The starting design is a 74-residue, four-helix minibinder modelled against the large ribosomal subunit protein uL6 of a Euryarchaeota archaeon. It sits mostly on target loops, with helix 1 supplying much of the contact.

Target sequence: MLIEELTHTIPLPEGVSASYDGETLVVEGPRGQLERSFSHPQLGVQSGDSAIIVSGKKLRKRQKALLGTWRAHLANMVNGVAFGFRYQMKVVFAHFPMKISVKNDYVVIDNFLGEKASRHATVVGDTKVIAKGSSVTIEGNDREGVGQTAANLERATIVKGRDIRVFQDGIYLVSKEVMHDA

Starting design: MSEYERLLLEGFRRKYGERWRERLREAYELRREARRLGLTPEEYNEILWEAYERSGDDPEAYADRLAELVRRRR

Residues numbered up to 74 here are the binder's, and those from 90 upward are the target's. Helix 1 lies along F96, L113, G114, V159 and K160, helix 3 covers F93 and P97, and side chains from helices 1, 2 and 4 surround H95. Every structure and binding outcome described is a computational prediction, not a measurement. Each round is compared with the parent sequence, the best design up to that point.

Round 1 is L8→I/R14→S/Y62→R. L8 rests on F96 and L113, R14 hydrogen-bonds to the G114 backbone, and Y62 lies against H95 and P97 while bonding to the H95 backbone. Computed binding goes down sharply. I8 trades L113 for H95, S14 only grazes the target, and R62 has no lasting contact. Losing both backbone bonds is a plausible cause.

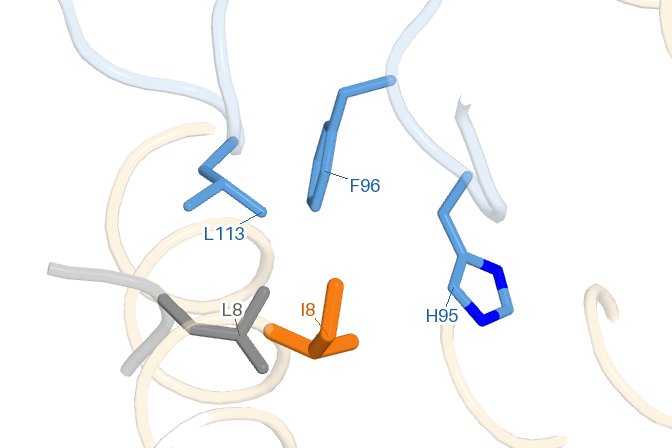
L8→I near target H95, F96 and L113, with the old side chain gray, the new one orange and target residues blue. Throughout, dashed lines are the polar contacts of just the one model drawn; the text counts only contacts that most of the models share.

Round 2 tries R35→M/W49→D/Y52→Q. R35 has no regular partner, W49 touches F93 and M98, and Y52 touches P97. The combination is computed to be favorable and becomes the parent sequence. M35 stays free, D49 and Q52 hardly reach the target, and L48 gains H95. These contacts do not readily explain the improvement.

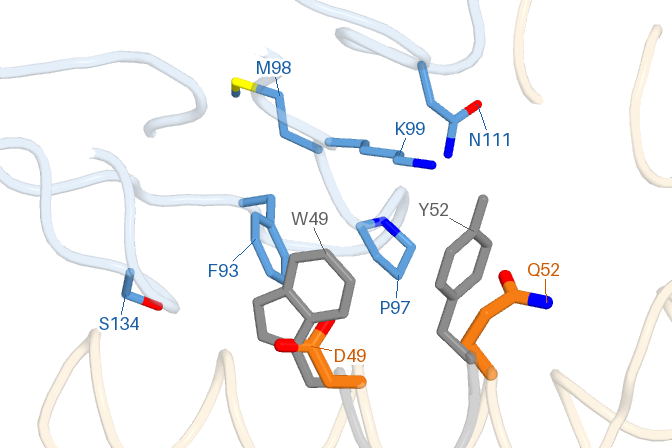
W49→D/Y52→Q beside target F93, P97 and M98.

Round 3 brings G11→M/F12→L/N45→Y. G11 skims F96, L113 and G114, F12 contacts H95 and F96, and N45 hydrogen-bonds to S134 and the V91 and F93 backbone. A much weaker binder is expected, and it cannot be placed reliably. Crowding at position 11 or the loss of N45's amide bonds could contribute.

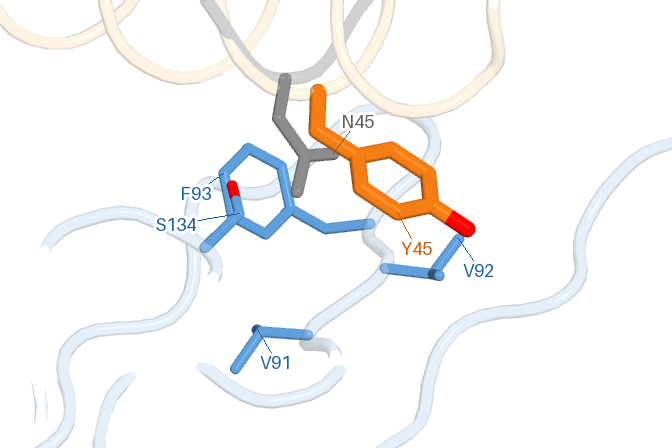
N45→Y overlaid on the parent's pose, near target V91, F93 and S134.

In round 4, the mutations are R31→K/Q52→H/Y62→E. R31 touches A94 and bonds to the V166 backbone, Q52 brushes P97, and Y62 holds H95 and P97. The set is computed to be strongly unfavorable. H52 gains a bond to N111, but K31 and E62 keep only glancing contact, which probably costs more.

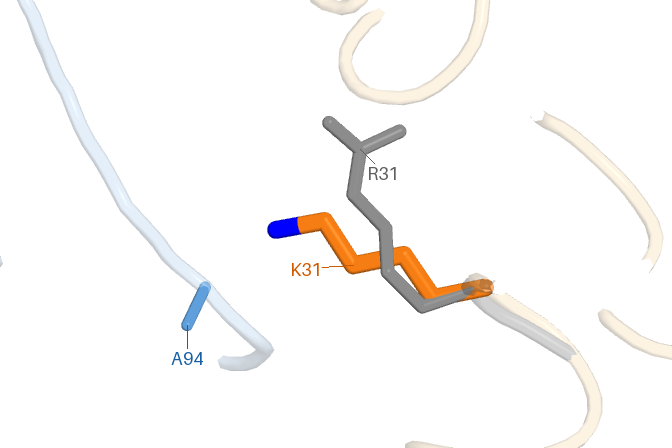
R31→K near target A94, with the old binder overlaid on the new pose.

Round 5 makes M35→R/D49→W/R54→Q. Of these positions, only D49 meets the target, faintly, at F93 and P97. Computed binding is essentially unchanged, and the parent sequence stays. W49 covers F93, P97 and M98, while N45 loses its bonds to V91 and S134, so gains and losses may cancel.

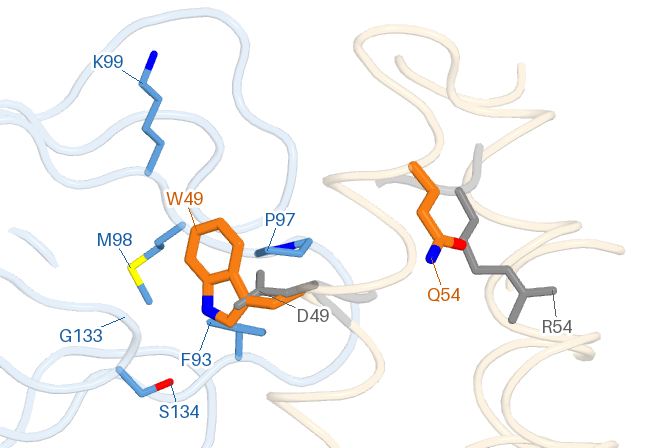
D49→W/R54→Q with target F93, P97, M98 and S134.

Round 6 pairs G11→S/Y62→W. G11 lies close to F96, L113 and G114, and Y62 bonds to the H95 backbone. Computed binding drops steeply. S11 adds bonds to the L113 and G114 backbone, whereas W62 still touches H95 but loses the bond and P97. An aromatic ring alone may be insufficient at 62, though S11 could share the blame.

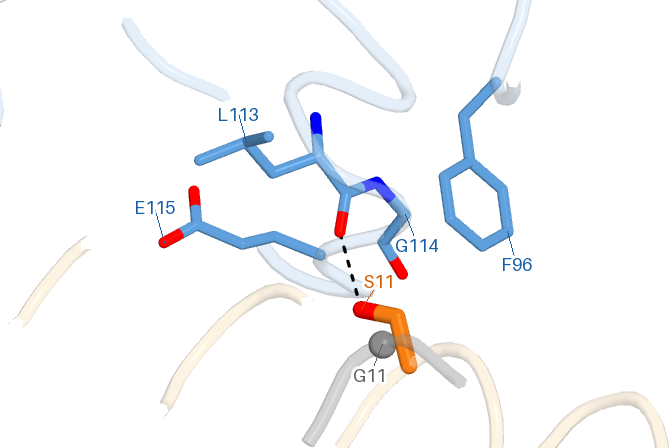
G11→S beside target F96, L113 and G114.

Round 7 introduces Y4→Q/L8→E/L66→V. Y4 lies on L113, V159 and R162, L8 touches L113, and L66 grazes H95. The variant is expected to bind far more weakly and has no dependable pose. Polar side chains probably suit the nonpolar L113 and V159 surface poorly.

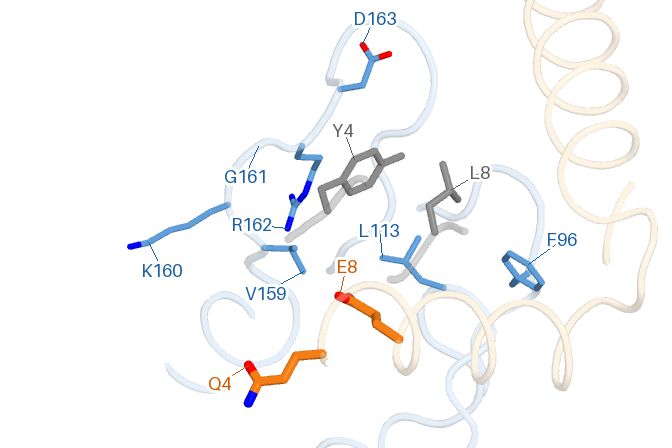
Y4→Q/L8→E overlaid on the parent's pose, near target L113, V159 and R162.

Round 8 tests Y4→M/M35→K. Besides its side-chain packing, Y4 shares a main-chain hydrogen bond with K160, while M35 has no stable contact. Computed binding goes up, and both mutations enter the parent sequence. M4 keeps L113, V159 and the K160 bond and reaches I164, while K35 bonds to the R165 backbone. L24 also gains F167, and Y28 gains I164. A flexible methionine and a new hydrogen-bond donor may together help helix 2 settle against this loop.

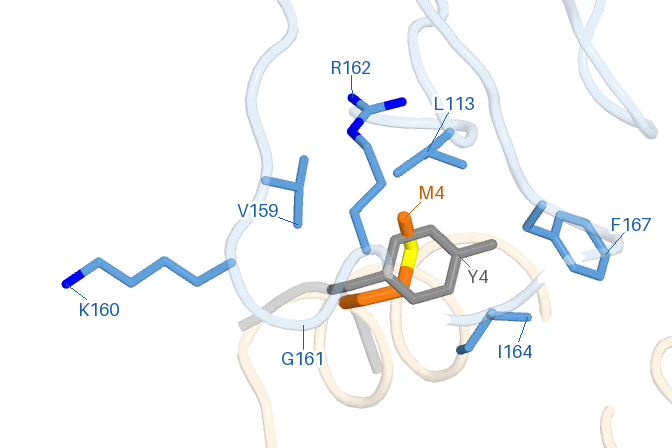
Y4→M among target L113, V159, K160 and I164.

Round 9 is L48→M/Y62→R. L48 sits against F93, A94 and H95, and Y62 against H95 and P97. The pair is computed to be very unfavorable, leaving no trustworthy placement. As in round 1, arginine may be a poor substitute for the tyrosine, but its effect is not isolated.

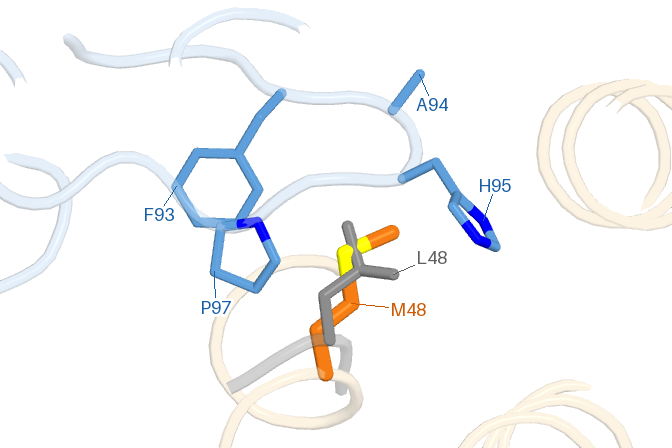
L48→M overlaid on the parent's pose, near target F93, A94, H95 and P97.

Round 10 combines F12→Y/D49→Y/R54→E. F12 nestles among H95, F96 and F167, D49 skims F93 and P97, and R54 is free. Computed binding goes down. Y12 bonds to H95 and Y49 to the M98 and G133 backbone, but the binder shifts and E3 lets go of V159 and K160. The new bonds seem to come at the expense of helix 1's seating.

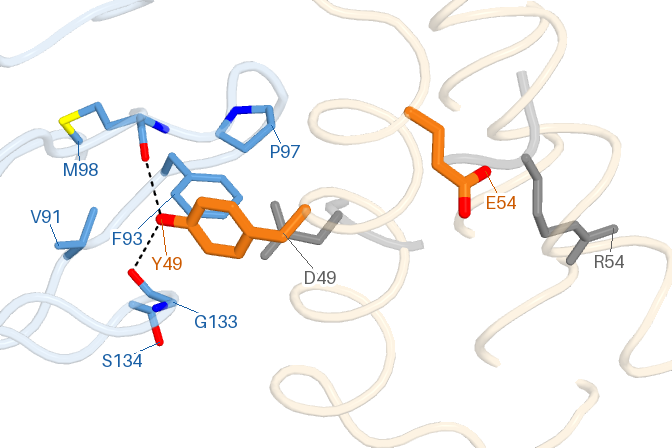
D49→Y/R54→E with target F93, P97, M98 and G133.

Round 11 applies K35→E/L48→Q, where K35 bonds to the R165 backbone and L48 covers F93 through H95. This is expected to be a much weaker binder. E35 loses contact, and Q48 keeps F93 and bonds to the A94 backbone but leaves H95. The pose moves, and E3 and M4 lose their K160 bonds. Glutamate cannot donate lysine's hydrogen bond, which may account for part of the loss.

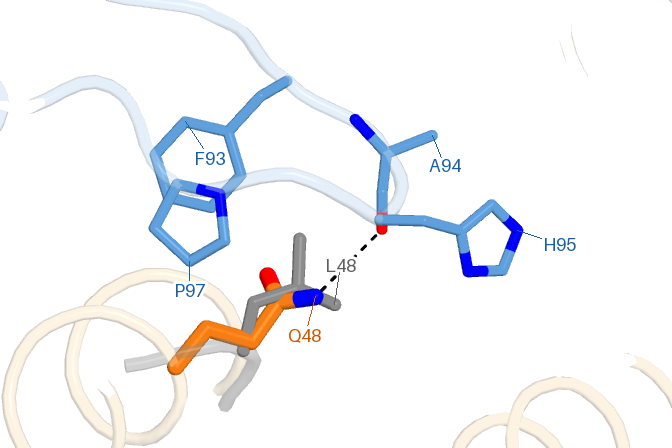
L48→Q beside target F93, A94 and H95.

Round 12 makes K35→E/L48→N/D49→W, replacing the same partners of R165 and F93 through H95, along with D49's light touch on F93 and P97. Computed binding falls a long way. E35 merely brushes Q168, N48 touches F93 and bonds to the A94 backbone, and W49 meets F93, P97 and G133. M4 and Y28 both leave I164, and the tryptophan's added surface apparently cannot compensate.

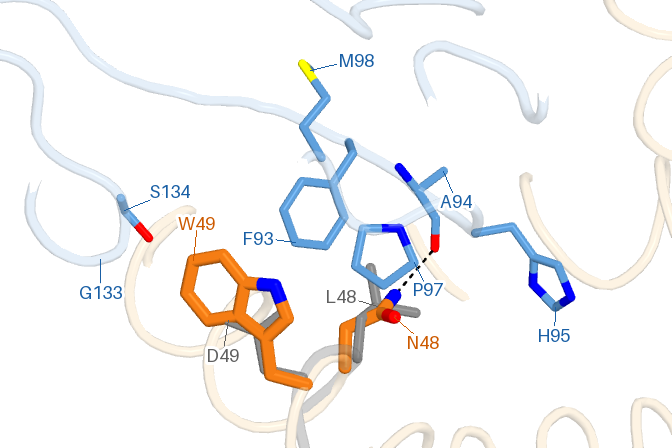
L48→N/D49→W near target F93, A94, P97 and G133.

In round 13, the mutations are L7→N/F12→I/K35→F. L7 contacts L113, E115 and V159, F12 contacts H95, F96 and F167, and K35 bonds to R165. They are computed to be highly unfavorable, and the pose becomes uncertain. Poorer nonpolar packing along helix 1 and removal of the lysine donor are both candidate causes.

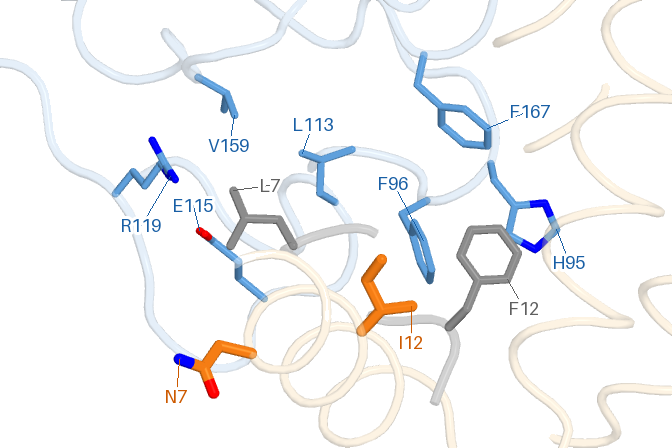
L7→N/F12→I overlaid on the parent's pose, near target F96, L113, V159 and F167.

Round 14 tries R14→V/R31→E. R14 bonds to the G114 backbone and leans on K116, while R31 rests on V166. Computed binding goes far down, with no convincing docked arrangement. The long arginines may secure contacts that the shorter replacements cannot.

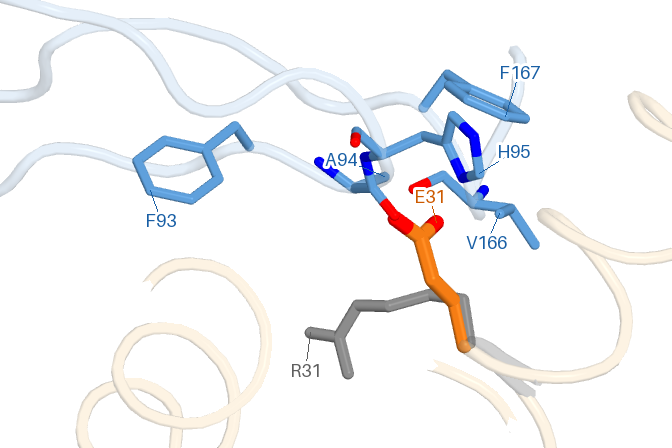
R31→E overlaid on the parent's pose, near target A94, V166 and F167.

Round 15 brings E3→R/L7→P/D49→E. E3 touches V159 and bonds to the K160 backbone, L7 spans L113, E115 and V159, and D49 grazes F93 and P97. A weaker binder is expected. R3 just reaches G161 and R162, P7 retains only V159, and E49 meets F93. M4 loses L113, V159 and its K160 bond, consistent with proline disturbing the start of helix 1.

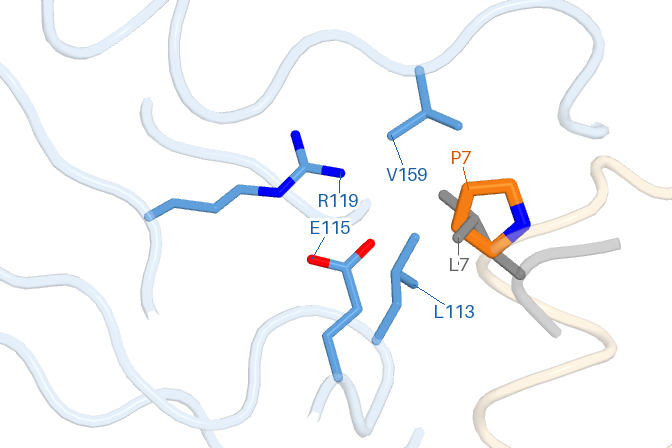
L7→P beside target L113, E115 and V159.

Round 16 tests L7→A/F12→G/Y16→A. L7 lies on L113, E115 and V159, F12 sits among H95, F96 and F167, and Y16 both touches and bonds to H95. The set is computed to be strongly unfavorable, and no reliable pose emerges. The small replacements probably strip away much of helix 1's binding face, and glycine may loosen the helix.

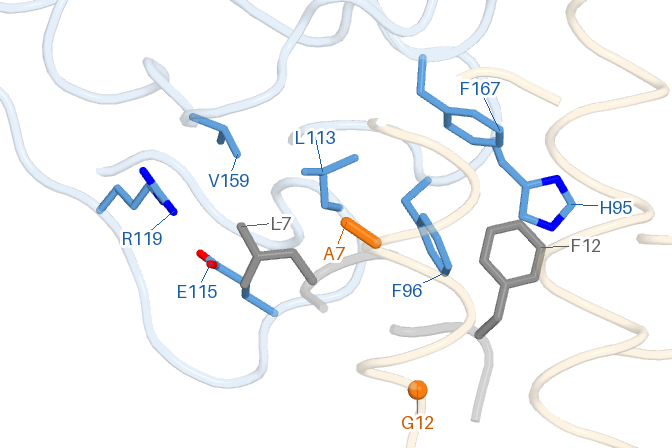
L7→A/F12→G overlaid on the parent's pose, near target H95, F96, L113 and V159.

Round 17 is M4→Y/L48→M/D49→W. M4 holds L113, V159, I164 and the K160 backbone, L48 covers F93 through H95, and D49 skims F93 and P97. Computed binding goes down. In a shifted pose, Y4 keeps L113 but turns to Q168 and D169, M48 swaps H95 for P97, and W49 bonds to the M98 backbone. Losing the K160 bonds and the contacts of L8 and F12 with F167 may outweigh these additions.

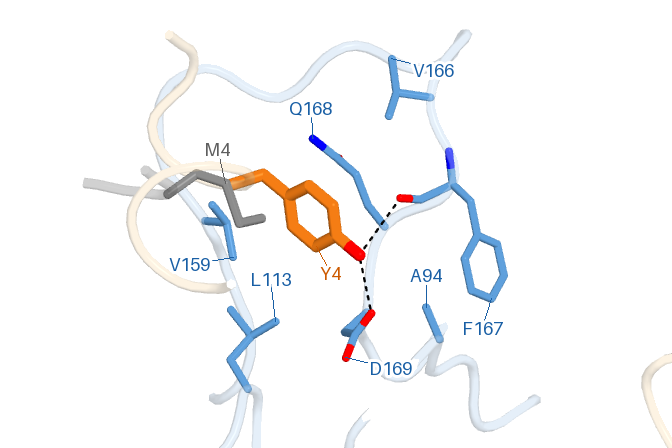
M4→Y near target L113, V159, Q168 and D169.

The best design overall comes from round 8 and carries Y4→M/R35→K/W49→D/Y52→Q relative to the start. Its interface is confidently predicted, and it is expected to be a stronger binder than the starting design.

Final design: MSEMERLLLEGFRRKYGERWRERLREAYELRREAKRLGLTPEEYNEILDEAQERSGDDPEAYADRLAELVRRRR

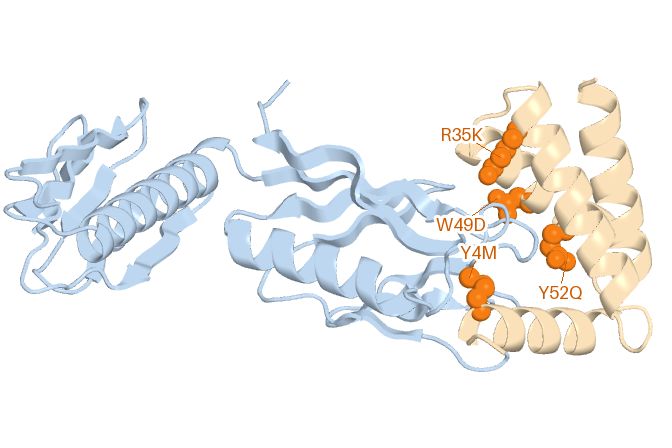
The final complex, with the target pale blue, the binder pale orange and side chains that differ from the start as orange spheres.

The predictions favor nonpolar packing on this target's loops, supported by hydrogen bonds to its backbone. Since mutations always come in groups, preferences at single positions are inferences. On helix 1, they favor methionine at 4 and leucine at 7 against L113 and V159, leucine at 8 against F167, and phenylalanine at 12 among H95, F96 and F167. Around H95, they favor leucine at 48 and tyrosines at 16 and 62. The backbone bonds to preserve join E3 and M4 to K160, R14 to G114, K35 to R165, N45 to V91 and F93, and Y62 to H95. Positions 49 and 52 need no large aromatic ring.

The predictions disfavor combinations that replace Y62, put polar or very small residues or proline on helix 1's nonpolar face, make position 48 polar, or place glutamate at 31 or 35. They also disfavor extra contacts that come with the start of helix 1 losing its hold on K160.